Side-chain replacements in a minibinder against a bacterial TIGR00725 family protein

The surface this binder covered on its target, a bacterial TIGR00725 family protein, was a mostly polar patch of helices and neighboring loops, with an exposed leucine among charged residues and glutamines. Nothing here was measured; every structure and outcome is a computed prediction.

Target sequence: MSKNKKVIISVIGGHDRDLKVEQLAHDIGKIIAKMDAVLVCGGLEGVMEAAARGCQQAGGTTIGLLPGTNKADANQYIEIALPTSIGYARNAMVACCADIIVALAGSHGTSCEISYGLVYKKPVIDLGGWNRKGMIKVKNLKEAETEIRKLIREISGE

Starting binder, 93 residues: SEESNDTDVPGARVLKFVVPNATKEQAKIILRRIKNMIDKVERKYEVFILLKSEMEGGDLLIRAELAREEGMSEEALAEVVELVRRETERITN

Backbone model:
Amino acid sequence: MSKNKKVIISVIGGHDRDLKVEQLAHDIGKIIAKMDAVLVCGGLEGVMEAAARGCQQAGGTTIGLLPGTNKADANQYIEIALPTSIGYARNAMVACCADIIVALAGSHGTSCEISYGLVYKKPVIDLGGWNRKGMIKVKNLKEAETEIRKLIREISGE
Amino acid sequence: SEESNDTDVPGARVLKFVVPNATKEQAKIILRRIKNMIDKVERKYEVFILLKSEMEGGDLLIRAELAREEGMSEEALAEVVELVRRETERITN
């Protein structure tokens, strides 16, 4: 039993190495795997690594869109590493390829990805305190999970 | 190793280690090996582990921050301590 097309969920966030933020990212990764969706991220450290680790631990598929040219730059939890060679512009690809974007705490690079997601009219879940117009604000992991499940049903339910 | 509650996450535990006289190359090897084993500890005990490090004065400082939704596992803490001790002995001996 399989669908012709899996839902792609991008996870974006920073590199501050905050325990609370990375634990949350890790749990989001597990949720993505359990919903049989594909996790996409920038393939590097911090939130990206924590989410990929959680997803892989739960048996999910992880894809990294790397800014450079070398697959080896990906963190060890990326199953499918895709170098893009386009540097920061790769942030647009992370947003564009997603059916759903989950944003954790971060800085300017994450802000760029949020903005691309909103311009492309993607649902962008705010699990990072961004409070930007157009995002779907959630208070915690449970609310994020509920919103992801709802959105997956909307994407698939037709 | 040293434990502390030096995080904003309730119930989290912090383990600190000092590996004296580690070269940068030794530090990379130690950290990679510990990171490769972290998966097993996390799966076995349902714990999240954030591994941090820095070089200070020729020493490698390792900080493992552990968080668990349903209270901390003393077995997980012990396994992290043993893991770090084992991997540092392999490199520094």
């Amino acid at each position: 039993m399989s669908k012709n097309k899996k839902v792609i969920i991008s996870v974006i966030g920073g590199h501050d190495r905050d325990l609370k933020v990375e634990q949350l990212a890790h749990d989001i990764g597990k949720i993505i795997a359990k919903m049989d969706a594909v996790l996409v991220c920038g393939g590097l450290e911090g939130v990206m690594e924590a989410a990929a680790r959680g997803c892989q631990q739960a048996g999910g598929t992880t894809i990294g869109l790397l800014p450079g040219t070398n697959k080896a730059d990906a963190n060890q939890y990326i199953e499918i590493a895709l170098p893009t060679s386009i540097g920061y512009a790769r942030n647009a690809m992370v947003a564009c390829c997603a059916d759903i974007i989950v944003a954790l705490a971060g800085s300017h690079g994450t802000s760029c990805e949020i903005s691309y997601g909103l311009v492309y009219k993607k649902p962008v879940i705010d699990l990072g305190g961004w409070n930007r117009k157009g995002m779907i604000k959630v208070k915690n992991l449970k609310e994020a999970e509920t919103e992801i499940r709802k959105l997956i049903r909307e994407i698939s339910g037709e | 190793s040293e434990e502390s509650n030096d995080t904003d996450v309730p119930g989290a535990r912090v383990l600190k280690f000092v590996v004296p006289n580690a070269t940068k190359e030794q530090a990379k090897i130690i950290l990679r090996r510990i990171k490769n084993m972290i998966d097993k500890v996390e799966r076995k005990y349902e714990v999240f582990i954030l591994l941090k490090s820095e070089m200070e004065g020729g020493d490698l400082l390792i900080r493992a921050e552990l968080a668990r939704e349903e209270g901390m596992s003393e077995e997980a803490l012990a396994e992290v301590v043993e893991l770090v001790r084992r991997e540092t002995e392999r490199i520094t001996n």

At the start, the binder surrounded target L19 with an early loop and strands 3 and 4, while its helix 1 faced target R53, Q57 and Q76. Each candidate was made from, and compared with, the best design so far, called the working design. Residues are the binder's unless marked as the target's.

The D8N+R90A candidate was predicted to bind more tightly than the start. Loop residue D8 had no steady contact, whereas N8 hydrogen-bonded to target D18. Position 90, in helix 2, had no lasting partner either way. A neutral amide plausibly suited the nearby acid better, though neither replacement was tested alone. Both entered the working design.

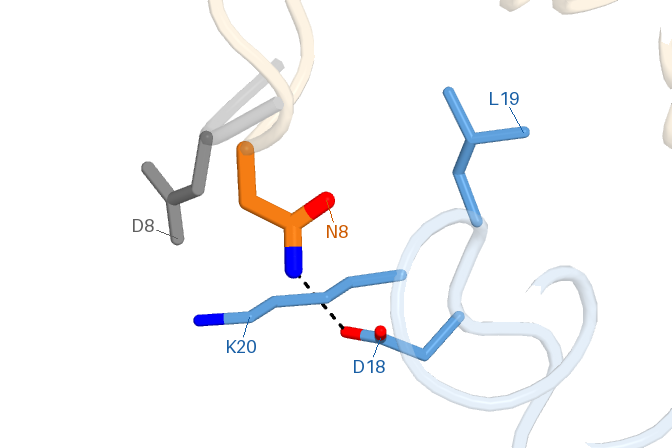
D8N beside target D18, L19 and K20, with the old side chain gray, the new one orange and target residues blue. The close-ups each come from a single predicted structure, whose polar contacts are dashed; only those that persist from model to model count as bonds in the text.

N8D+E42H was a weaker binder in the prediction and was dropped. D8 put a negative charge back beside target D18. In helix 1, E42 had formed a salt bridge with target R53 and a hydrogen bond to target Q57, but histidine only rested against the arginine. Either change could have cost affinity.

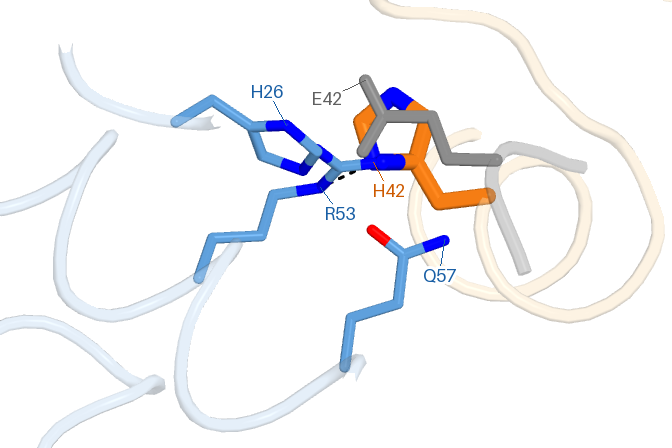
E42H with target H26, R53 and Q57.

With R43L+F48H, predicted association was strongly disfavored relative to the working design. R43 in helix 1 had leaned on target Q57, and F48 in strand 3 had nestled among target L19, E22, Q23, H26, A50 and R53. The candidate could not be placed reliably, so its contacts were unknown. The smaller, more polar histidine may have filled the phenylalanine's site poorly.

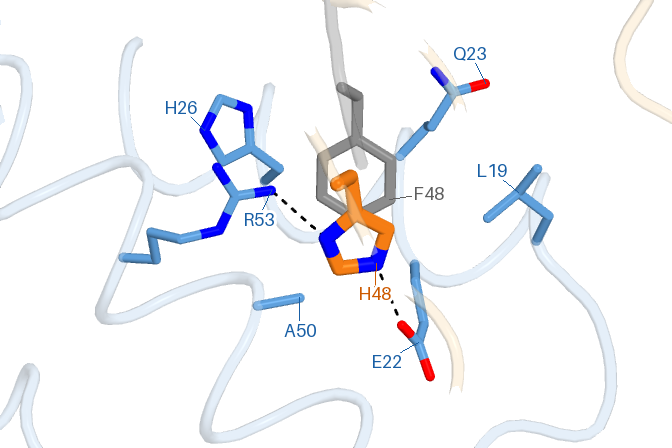
F48H among target L19, E22, Q23, H26, A50 and R53.

For E42L+K52A, the computed call was far worse. Leucine still touched target R53 but could make neither of the glutamate's polar bonds. K52 in strand 3 had lain along target R17 and hydrogen-bonded to its backbone, while alanine only grazed it. The damage could have come from either site.

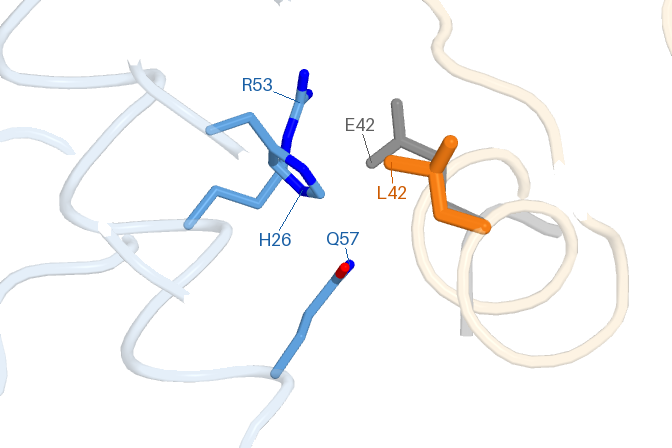
E42L with target H26, R53 and Q57.

The E42L+R43Q complex was modelled as much less tight than the working design's. L42 contacted target R53 and made a backbone hydrogen bond with it, but lost the salt bridge and the bond to target Q57. Q43 left that glutamine and just brushed target Q76. New bonds elsewhere, including a salt bridge from E69 to target R53, suggested a shifted pose that did not compensate.

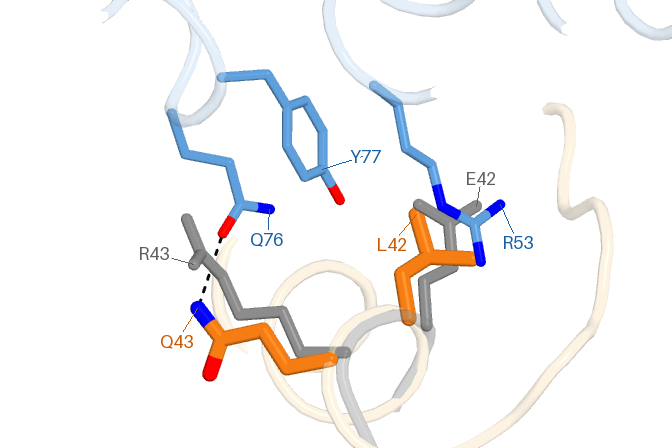
E42L+R43Q near target R53, Q76 and Y77, with the old binder laid onto the new pose.

I49E+E69Y was predicted to be a far weaker binder. I49 in strand 3 had made a backbone hydrogen bond to target R53, and loop residue E69 had paired with target K30 while sitting near the like-charged target D27. No dependable pose emerged. Losing that salt bridge or unsettling the strand with a charge might have been responsible.

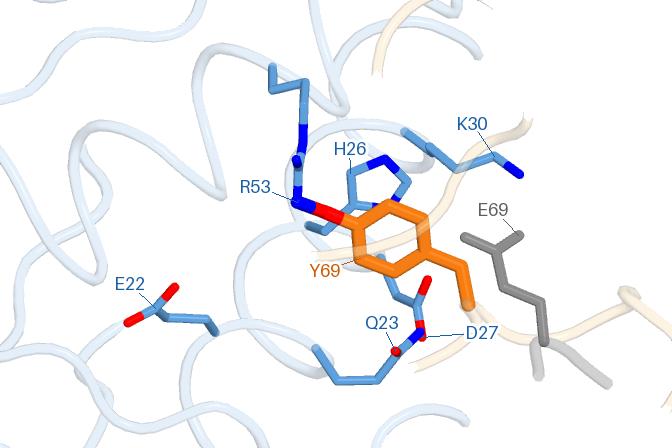
E69Y with target E22, Q23, H26, D27, K30 and R53.

For A67E, computed association was heavily disfavored. A67 in strand 4 had sat against target L19, and this replacement alone left the binder without a convincing placement. Probably a long, charged side chain could not fit where a methyl group had met the leucine.

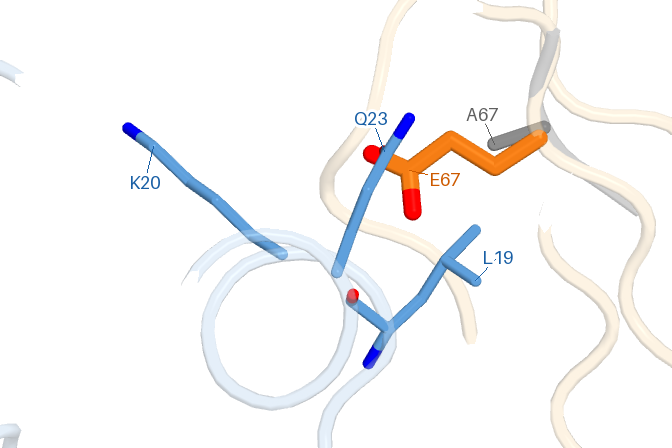
A67E laid onto the earlier design's pose, near target L19, K20 and Q23.

The predicted call on V14A was better, and it joined the working design. Neither valine nor alanine at this strand 2 position touched the target steadily, and the only change elsewhere was that F48 lost contact with target R53. The contacts did not explain the gain.

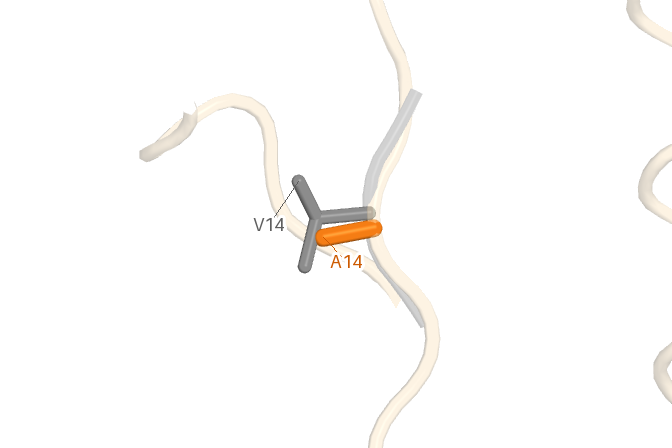
V14A, with no target residue close enough to draw.

The F48H+K52D candidate was expected to bind far less tightly than the working design. Its pose was too uncertain to read. It gave up both the phenyl ring beside target L19 and H26 and the lysine along target R17. Histidine at 48 had now appeared in two large losses, which cast suspicion on it without isolating it.

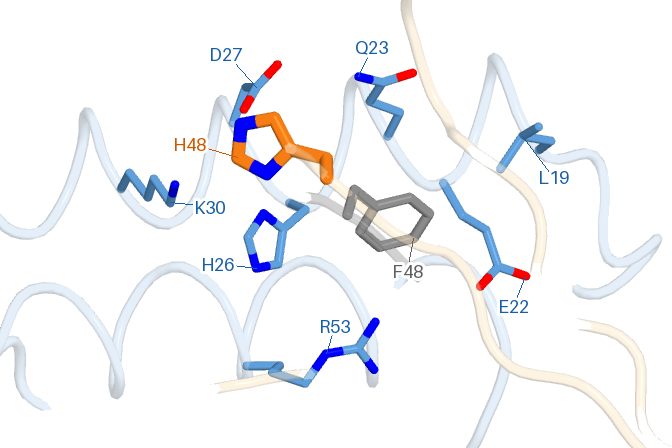
F48H laid onto the earlier design's pose, with target residues including L19, E22, Q23 and H26.

L50W came out as a much weaker binder in the model. L50 in strand 3 had fitted against target R17, L19 and E22, whereas the tryptophan candidate found no trustworthy pose. Since both side chains are hydrophobic, size or shape was the likely problem.

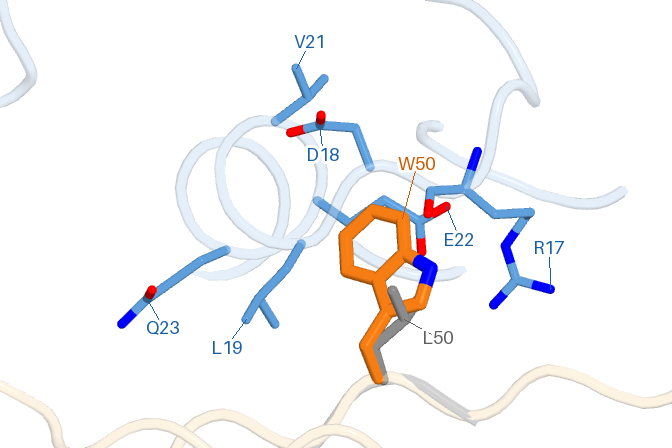
L50W laid onto the earlier design's pose, with target R17, D18, L19, V21, E22 and Q23.

With E46K+L66I, predicted association was favored over the working design, and both were carried forward. Neither loop position 46 nor strand 4 position 66 held a steady target contact before or after. Elsewhere, T7 settled against target L19, N8 gained a hydrogen bond to the backbone of target K20, and R32 gained one to target Q76. The benefit appeared indirect and could not be assigned to either replacement.

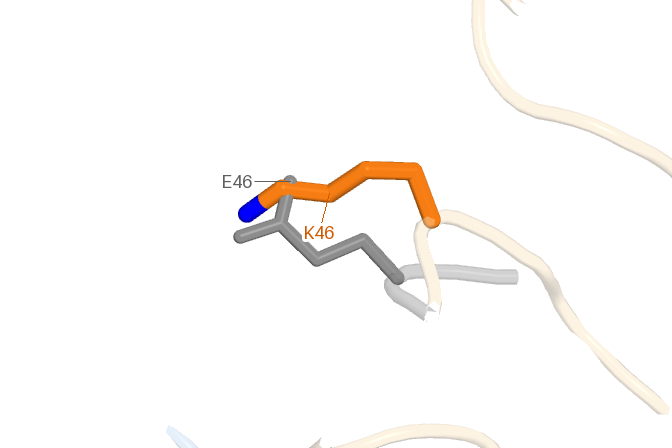
E46K, with no target residue near enough to show.

For N8D+R43K, the modelled call was worse. N8 had hydrogen-bonded to target D18 and K20, and aspartate traded those bonds for a like charge beside target D18. K43 kept the arginine's contact with target Q57, so position 8 seemed the likelier cause, although R32 also lost its bond to target Q76.

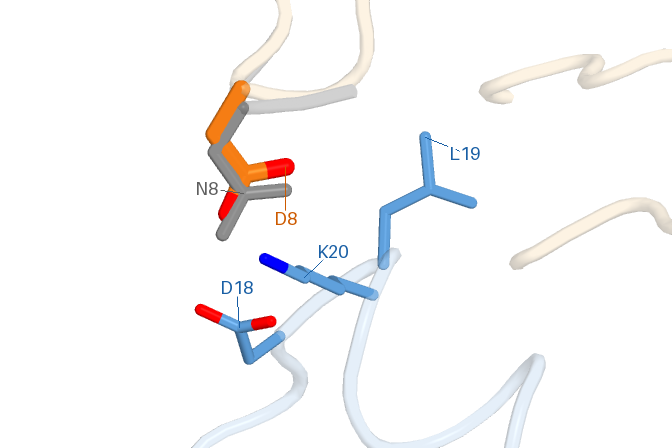
N8D beside target D18, L19 and K20.

The N8E+D39Q complex was computed to be much less tight than the working design's. E8 kept none of the asparagine's contacts. In helix 1, Q39 stayed against target Y77 but hydrogen-bonded to target Q56 in place of Q57, and both R32 and N36 lost their bonds to target Q76. An acid at position 8 again looked unsuitable, though the changes along the helix may also have mattered.

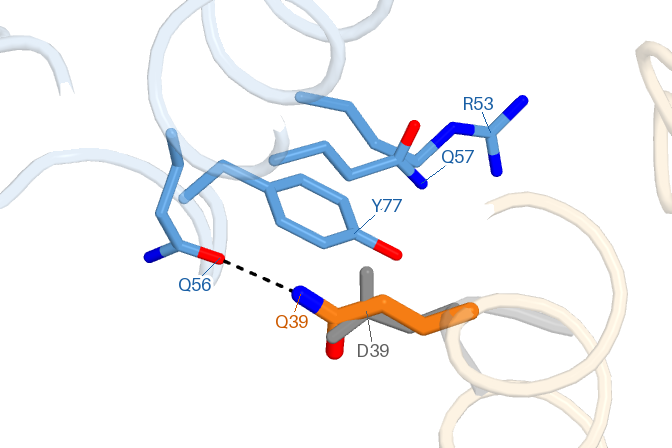
D39Q with target R53, Q56, Q57 and Y77.

N36K was predicted to be about as effective a binder as the working design, and was not kept. N36 in helix 1 had hydrogen-bonded to target Q76, while lysine found no steady partner. R32 lost its bond to that glutamine too, and D39 gained one to target Y77. The lost bonds were apparently dispensable or offset.

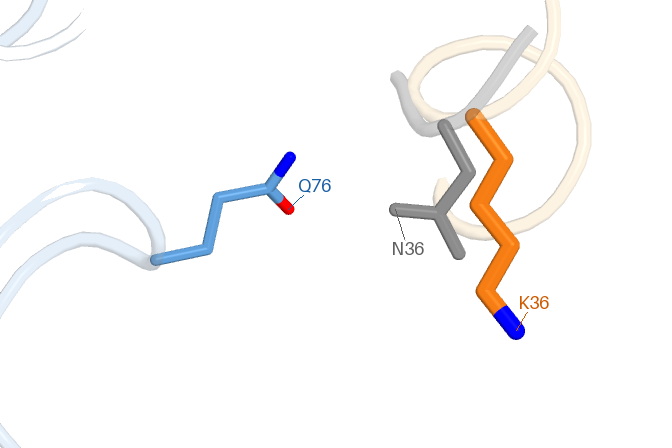
N36K beside target Q76.

On D39A+L50P, the predicted call was far worse. D39 had engaged target Q57 and Y77, and L50 had touched target R17, D18, L19 and E22. No reliable complex was obtained. Proline lacks a backbone NH and may have distorted strand 3, while alanine could not supply the aspartate's hydrogen bond.

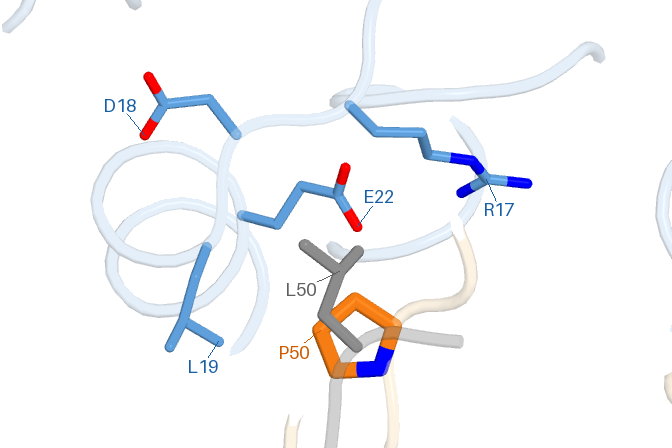
L50P with target R17, D18, L19 and E22.

The best design overall carried D8N+V14A+E46K+L66I+R90A. It was predicted to bind far better than the start, with a confidently modelled interface.

Final sequence: SEESNDTNVPGARALKFVVPNATKEQAKIILRRIKNMIDKVERKYKVFILLKSEMEGGDLLIRAEIAREEGMSEEALAEVVELVRRETEAITN

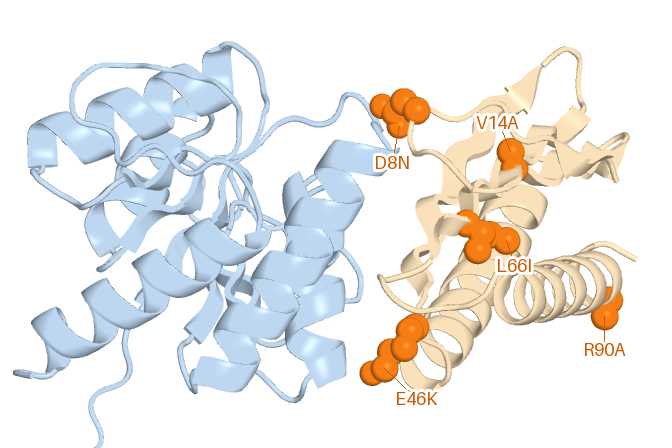
The final complex, with the target pale blue, the binder pale orange and side chains that differ from the start as orange spheres.

For this target, the predictions favored a close hydrophobic fit around target L19, with phenylalanine at 48, leucine at 50 and a small alanine at 67, flanked by T7 and V9. Around that center they favored matched polar partners: neutral asparagine at 8 beside target D18, glutamate at 42 for target R53 and Q57, aspartate at 39 near target Q57, and lysine at 52 along target R17. Position 36 tolerated lysine, and some gains came from replacements outside the interface.

The clearest things to avoid were tryptophan at 50 and glutamate at 67, each tested alone. Paired replacements argued, less directly, against an acid at 8, loss of the acid at 42, histidine at 48 and proline in strand 3.